Student: The target is the bacterial mRNA interferase MqsR: MTEKRKPTYDLDAVRAWARSSRFSITGSALRSAAALGFSSPDVVTAIQTIERKHFAKSMTSYADHREWQDVYHVPSEAGLLYVKFRADLVTEFLLLSFKEKSDG

The starting minibinder is: RAANRRLSLSNILFLLFIYIAIYAYGDGDDDDDDDNFVFPLSFFQSDRARAVRRVASRFLLLFLRENGSELTESSVERFARKHKRRLRRAVRAQ

Modelled complex:
């Protein structure tokens, strides 16, 4: 697993994607969002609030060292969120994580 | 964290929906790992999602009888796992 301190994906593109018909989310990300009280529209709204200053890191997956995932730490009414996404050939992007950021 | 948070009934229904959708339309592996299931936006308006919502609504009362004192993500997970075959069968019967 490799990390870098520069975003791989254009944040404006990600926010536009989240509003589009191509929005897609993994079961684990949706489950953790629901546990925080977020509906699907709430997740989309939270993504619209992401700013460049919230960027934490970009990282590769264990499955594919060329597949970059961008991580943002996003303030919200539910606390600080860990939001992670990657590119996807079918859905443009895929939301991989939407959960509470742990300080521990 | 969220596993111990007390949830509203709408959150319970949504979590039931998520677990049931994964069980009914996942890859058929009995593995507890659900990271591979993807919800495209179009799923939520599909006939499959409508079937899942009907099943979630039908099982809400049973969930409350078994877990009414613990309205958390943990109790939904245990309930969904306990009743996995019944939930999957109920979706197919839709």
């Amino acid at each position: 697993m490799t990390e870098k301190r520069k975003p791989t994906y254009d944040l404006d593109a990600v926010r536009a994607w989240a509003r589009s018909s191509r929005f897609s989310i993994t079961g684990s990300a949706l489950r953790s969002a629901a546990a925080l009280g977020f509906s699907s529209p709430d997740v989309v709204t939270a993504i619209q609030t992401i700013e460049r200053k919230h960027f934490a890191k970009s990282m590769t997956s264990y499955a594919d060292h060329r597949e970059w995932q961008d991580v943002y730490h996003v303030p919200s009414e539910a606390g600080l969120l860990y939001v992670k996404f990657r590119a996807d050939l079918v859905t443009e992007f895929l939301l991989l994580s939407f959960k509470e950021k742990s300080d521990g | 964290r969220a596993a111990n948070r007390r949830l509203s009934l709408s959150n319970i229904l949504f979590l039931l929906f998520i677990y049931i959708a994964i069980y009914a339309y996942g890859d058929g592996d009995d593995d507890d790992d659900d990271d591979n299931f993807v919800f495209p936006l179009s799923f939520f308006q599909s006939d499959r999602a409508r079937a899942v919502r009907r099943v979630a609504s039908r099982f809400l009362l049973l969930f409350l009888r078994e877990n009414g004192s613990e309205l958390t993500e943990s109790s939904v997970e245990r309930f969904a796992r306990k009743h996995k075959r019944r939930l999957r069968r109920a979706v197919r019967a839709q």

Tutor: Every structure and every change in binding here is a computed prediction, unconfirmed by measurement.

Student: Do L15I, F37L and F39L reduce the binder's predicted affinity for the target?

Tutor: Yes, they reduce it sharply. In the starting design, our incumbent, L15 rests against target R31 and A34. Binder F37 and F39 form backbone hydrogen bonds with target G27 and I25 respectively, and F39 lies against target G27 and L30. The candidate has no reliable pose. Leucine can make the same backbone bonds, so side-chain shape may matter, but no one mutation can be blamed.

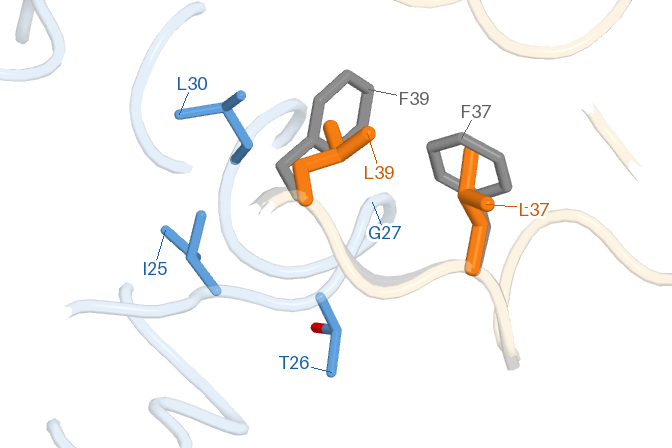
F39L and F37L beside target I25, T26, G27 and L30, with old side chains gray, new ones orange and target residues blue. Each close-up shows one of several predicted models, with close polar atoms joined by dashes; only those that persist from model to model count as bonds in the text.

Student: Summarise the predicted binding consequence of L7R with F39A.

Tutor: Greatly reduced binding. Binder R7 hydrogen-bonds to the backbone of target A35, where leucine made a nonpolar contact. A39 keeps its backbone bond but loses the ring's contacts with target G27 and L30, and binder E73 loses its salt bridge to target R31. The backbone bond apparently cannot compensate.

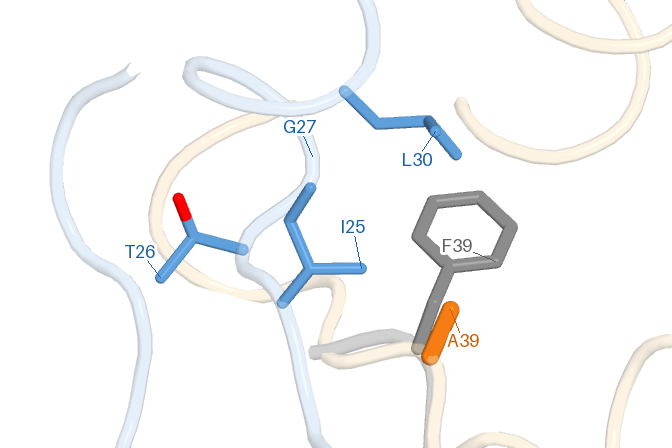
F39A beside target I25, T26, G27 and L30.

Student: Do Y19W, D35T and P40V reduce predicted binding?

Tutor: No, binding holds, and the incumbent stays. Binder W19 leans on target R31 as tyrosine did, and V40, like proline, only grazes the target near F23 and S24. T35 gives up a hydrogen bond to target S28, and the E73 salt bridge goes, so those links seem dispensable here.

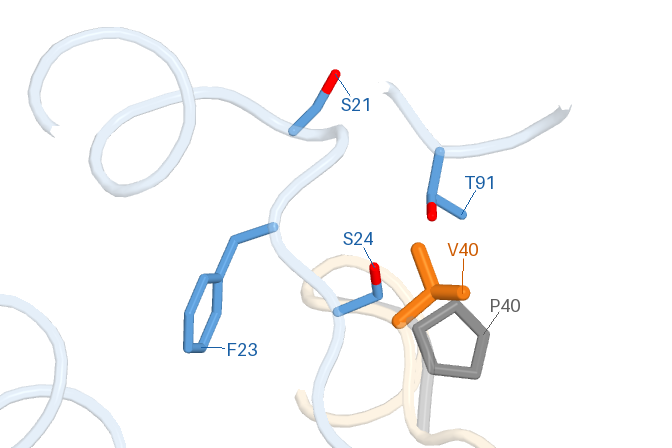
P40V beside target S21, F23, S24 and T91.

Student: Do L15F and L41K lower the modelled affinity?

Tutor: Yes, they lower it. In the binder's first helix, F15 extends its contacts to target A35. In the second, K41 keeps leucine's backbone bond to target F23 and trades contact with target S21 for a hydrogen bond to the target's R19 backbone. Binder F14 and E73 slip off target S39 and A35, so the new contacts may come at the expense of fit elsewhere.

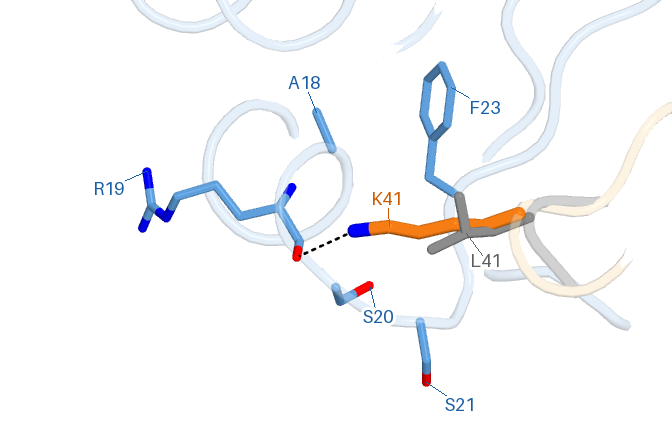
L41K beside target A18, R19, S20, S21 and F23.

Student: Sum up the expected effect of A2I, F14N and F39Y.

Tutor: Much weaker binding. Binder I2 reaches target E100, and Y39 retains phenylalanine's contacts. But F14 covered target L30, A34 and S39, whereas the small, polar N14 hardly reaches that surface. Lost hydrophobic cover is a plausible cause, though the added hydroxyl at binder 39 could also cost something.

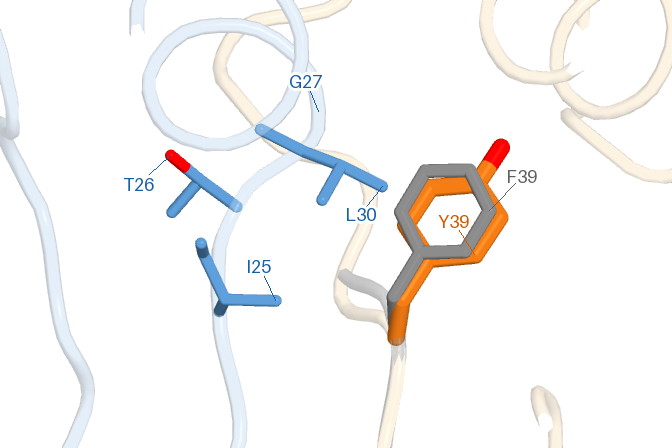
F39Y beside target I25, T26, G27 and L30.

Student: Do Y19F, F39L and L41V weaken computed binding?

Tutor: Yes, severely. They remove a hydroxyl near target R31, the ring against target G27 and L30, and some reach toward target S21. No dependable pose emerges, so new contacts cannot be read. F39L is a suspect, shared with the first candidate.

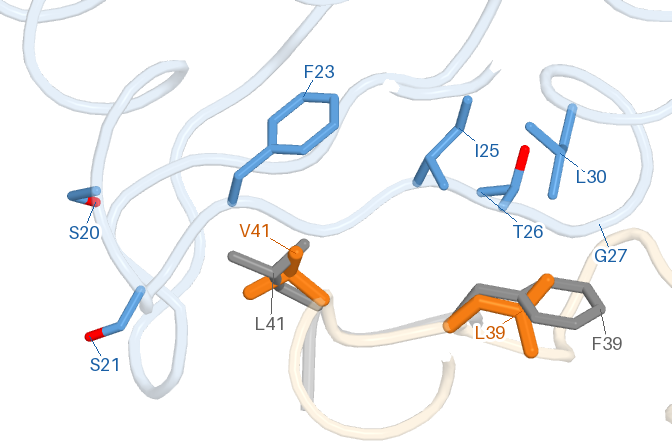
F39L and L41V beside target S20, S21, F23, I25, T26, G27 and L30.

Student: Do L7I, Y19I and D35S reduce the predicted affinity?

Tutor: Yes, they reduce it. Binder I7, I19 and S35 only brush their former partners, target A35, R31 and S28. Binder D34 and E73 also lose their salt bridges to target R31, which may matter because it leaves that positive charge poorly partnered.

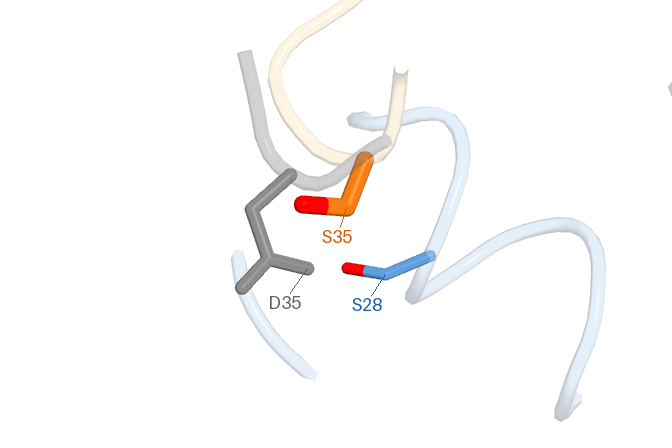
D35S beside target S28.

Student: Summarise the modelled consequence of Y19Q with P40W.

Tutor: Greatly reduced binding, with no trustworthy pose. Glutamine replaces the ring beside target R31, and tryptophan replaces a proline that skimmed target F23 and S24. Such bulk next to binder F39 might disrupt the loop's backbone pairing, though the two mutations are not separated.

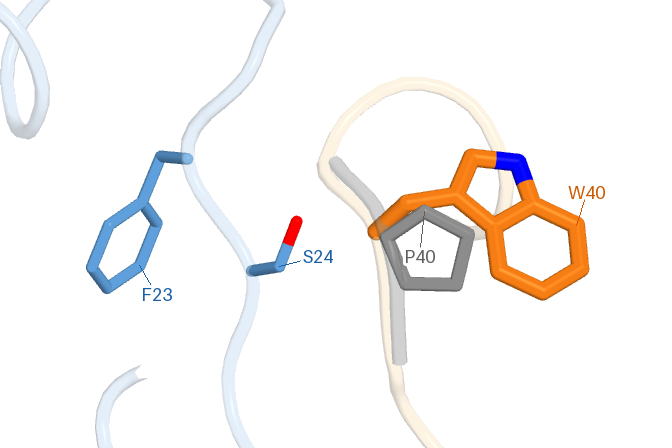
P40W beside target F23 and S24.

Student: Do F39L and L41F reduce predicted binding?

Tutor: Yes, heavily. One ring leaves target G27 and L30, another enters the position beside target S21, and the pose becomes uncertain. F39L has now had this result with different companions each time, suggesting that leucine cannot replace that flat ring.

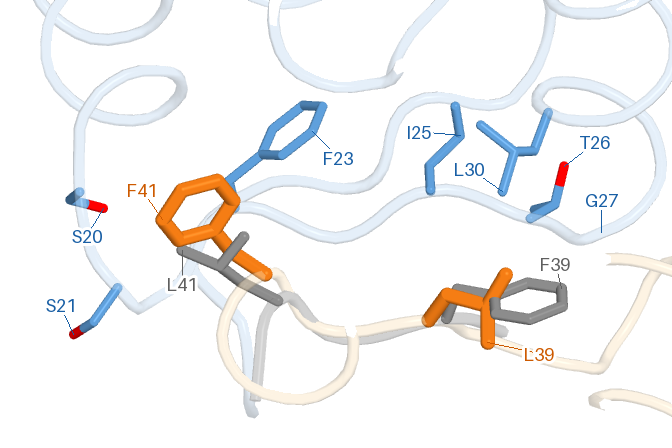
F39L and L41F beside target S20, S21, F23, I25, T26, G27 and L30.

Student: Do F14L and E73Y lower the expected affinity?

Tutor: Yes, they lower it. Binder L14 keeps target A34 but loses L30 and S39. Y73, in the fourth helix, touches and hydrogen-bonds to target R31, but being neutral cannot form glutamate's salt bridge. Binder D35 switches from target S28 to bridge R31 instead. Either mutation could be responsible.

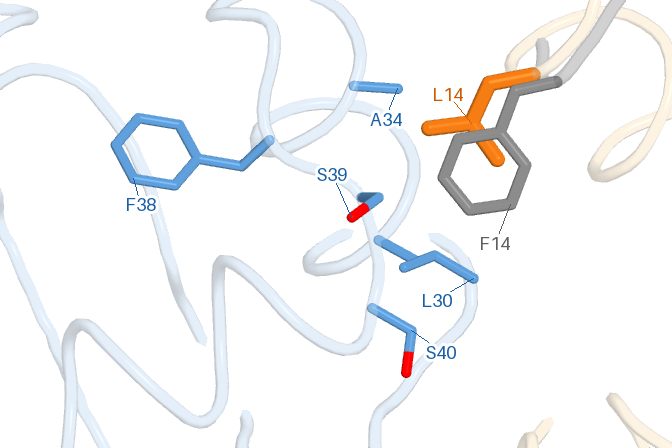
F14L beside target L30, A34, F38, S39 and S40.

Student: Sum up the computed effect of R1N, A2Y and L41N.

Tutor: Essentially unaltered binding, so the incumbent stands. Binder N1 loses a marginal contact with target E100, which Y2 now meets. N41 retains contact with target S21 and the backbone bond to target F23, suggesting that this position need not be hydrophobic.

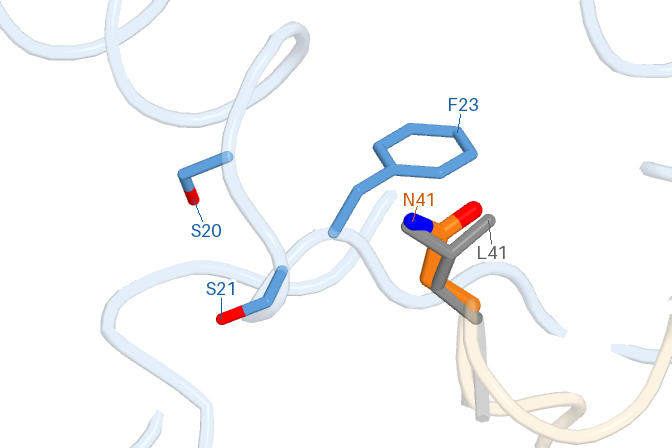
L41N beside target S20, S21 and F23.

Student: Do A2R and R54S reduce modelled binding?

Tutor: No, it holds about level, and neither is kept. Binder A2 only skimmed target A35 and L36, and R2 finds no lasting partner. Position 54, in the binder's third helix, stays clear of the target with either side chain.

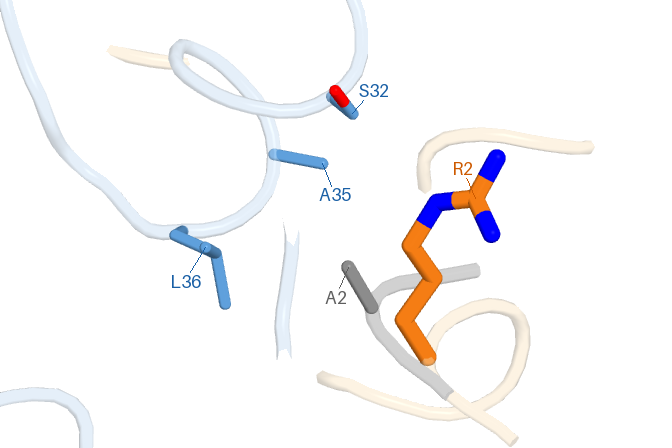
A2R beside target S32, A35 and L36.

Student: Do R1Q and F44Y reduce the predicted affinity?

Tutor: Yes, they reduce it. Binder Q1 loses only a faint touch on target E100, but Y44 gives up phenylalanine's firm contact with target L30. Since the binder's first residue changed earlier without evident cost, the likelier cause is a polar hydroxyl near that hydrophobic leucine.

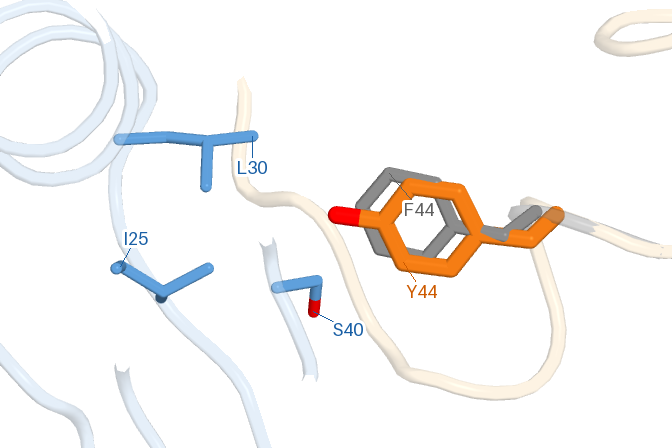
F44Y beside target I25, L30 and S40.

Student: Summarise the predicted consequence of Y19A with L41E.

Tutor: Enhanced binding, and this candidate becomes the incumbent. Binder A19 no longer reaches target R31, while E41 preserves leucine's contact with target S21 and backbone bond to target F23. With nothing new formed, the contacts do not explain the gain.

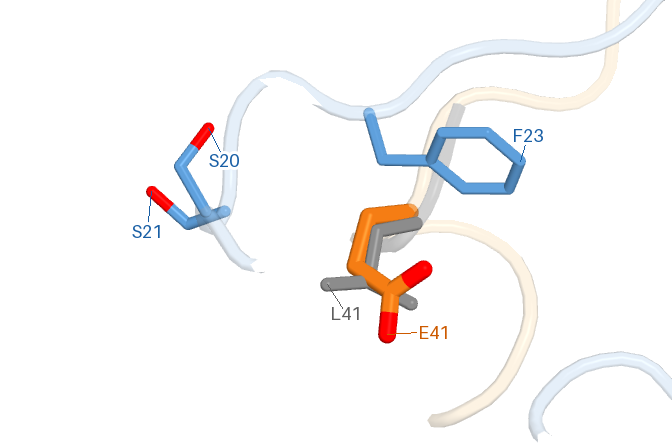
L41E beside target S20, S21 and F23.

Student: Do F39Y and K84P reduce expected binding?

Tutor: Yes, drastically, and no pose is reliable. Tyrosine adds a hydroxyl to the ring that lay against target G27 and L30. Binder K84 had no lasting target contact, but proline lacks a backbone hydrogen-bond donor and could break the fourth helix. Either might be the cause.

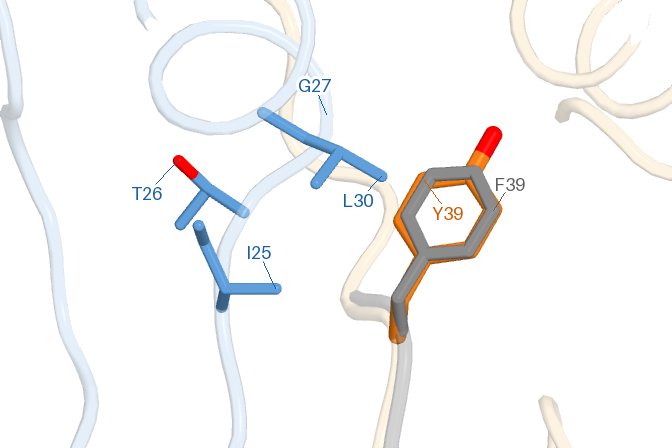
F39Y beside target I25, T26, G27 and L30.

Student: Do I18Y, F37M and P40Y lower the computed affinity?

Tutor: Yes, by a wide margin, again without a settled pose. Binder I18 fitted against target L30 and R31, and F37 paired with target G27 through its backbone. Tyrosine may be too large at 18, or at 40, echoing the earlier tryptophan.

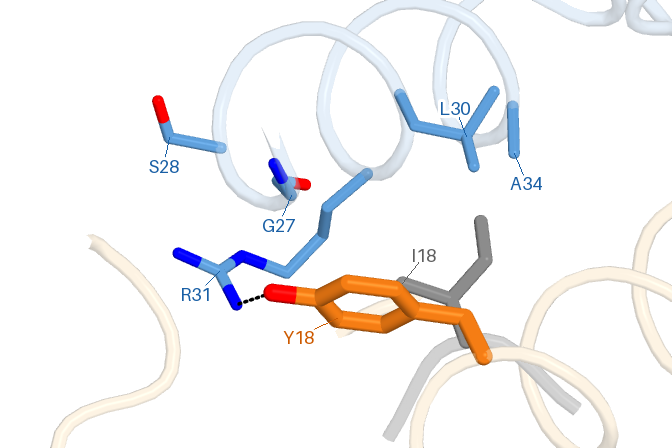
I18Y beside target G27, S28, L30, R31 and A34.

Student: Sum up the modelled effect of F14L, A19D and P40N.

Tutor: Stronger binding, and all three pass into a new incumbent. Binder D19 forms a salt bridge with target R31, which alanine could not reach. N40 settles against target S24, and L14 keeps target A34 and S39 while losing L30. Binder N11 gains a hydrogen bond to the target's F38 backbone, although E41 loses its backbone bond and F44 leaves target L30. The charge pair is a plausible contributor, but none of the mutations is isolated, and F14L also appeared in a candidate predicted to be weaker.

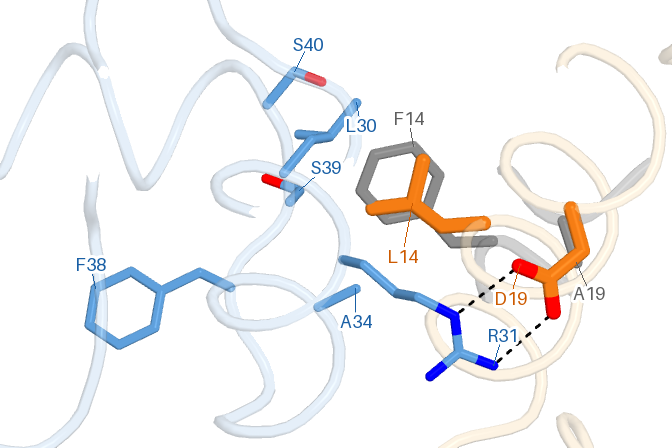
F14L and A19D beside target L30, R31, A34, F38, S39 and S40.

Student: Do A2V and S42E reduce predicted binding?

Tutor: No, binding holds about steady, and the incumbent remains. Binder position 2 exchanges target L36 for E100, apparently an even trade, and position 42 has no stable target contact before or after.

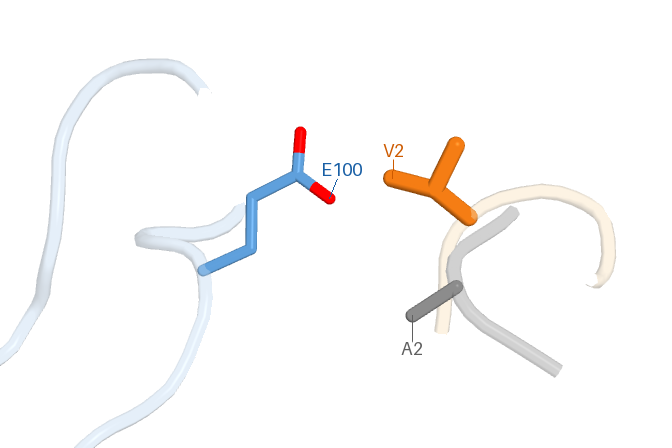
A2V beside target E100, with the old binder laid onto the new pose.

Student: Which design comes out best?

Tutor: The one carrying F14L, Y19D, P40N and L41E, predicted to bind better than the start: RAANRRLSLSNILLLLFIDIAIYAYGDGDDDDDDDNFVFNESFFQSDRARAVRRVASRFLLLFLRENGSELTESSVERFARKHKRRLRRAVRAQ

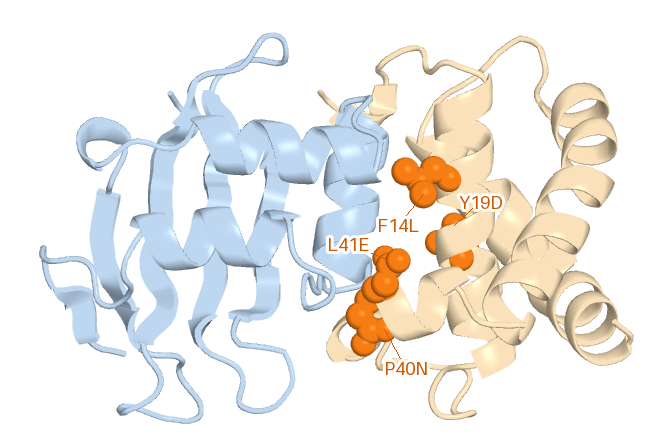
The final complex, with the target pale blue, the binder pale orange and side chains that differ from the start as orange spheres.

Student: What does this target want from a binder?

Tutor: The predictions favor a loop whose backbone, at binder 37 and 39, pairs with target G27 and I25, with phenylalanine at 39 against target G27 and L30. Every candidate replacing that phenylalanine fares far worse, though each carries other mutations too.

They also favor aliphatic side chains at binder 7, 14, 15 and 18 over target L30, R31, A34 and A35, with acids at binder 19 and 73 to meet the charge of target R31. Binder N11 supplies hydrogen bonds to the target backbone, and polar residues suit binder 40 and 41, beside target S24 and S21. The binder's first two positions look tolerant.

Going by the mutation combinations, the things to avoid are large aromatics at binder 18 or 40, a small polar residue at 14, tyrosine at 44, proline within a helix, and leaving target R31 without an acidic partner.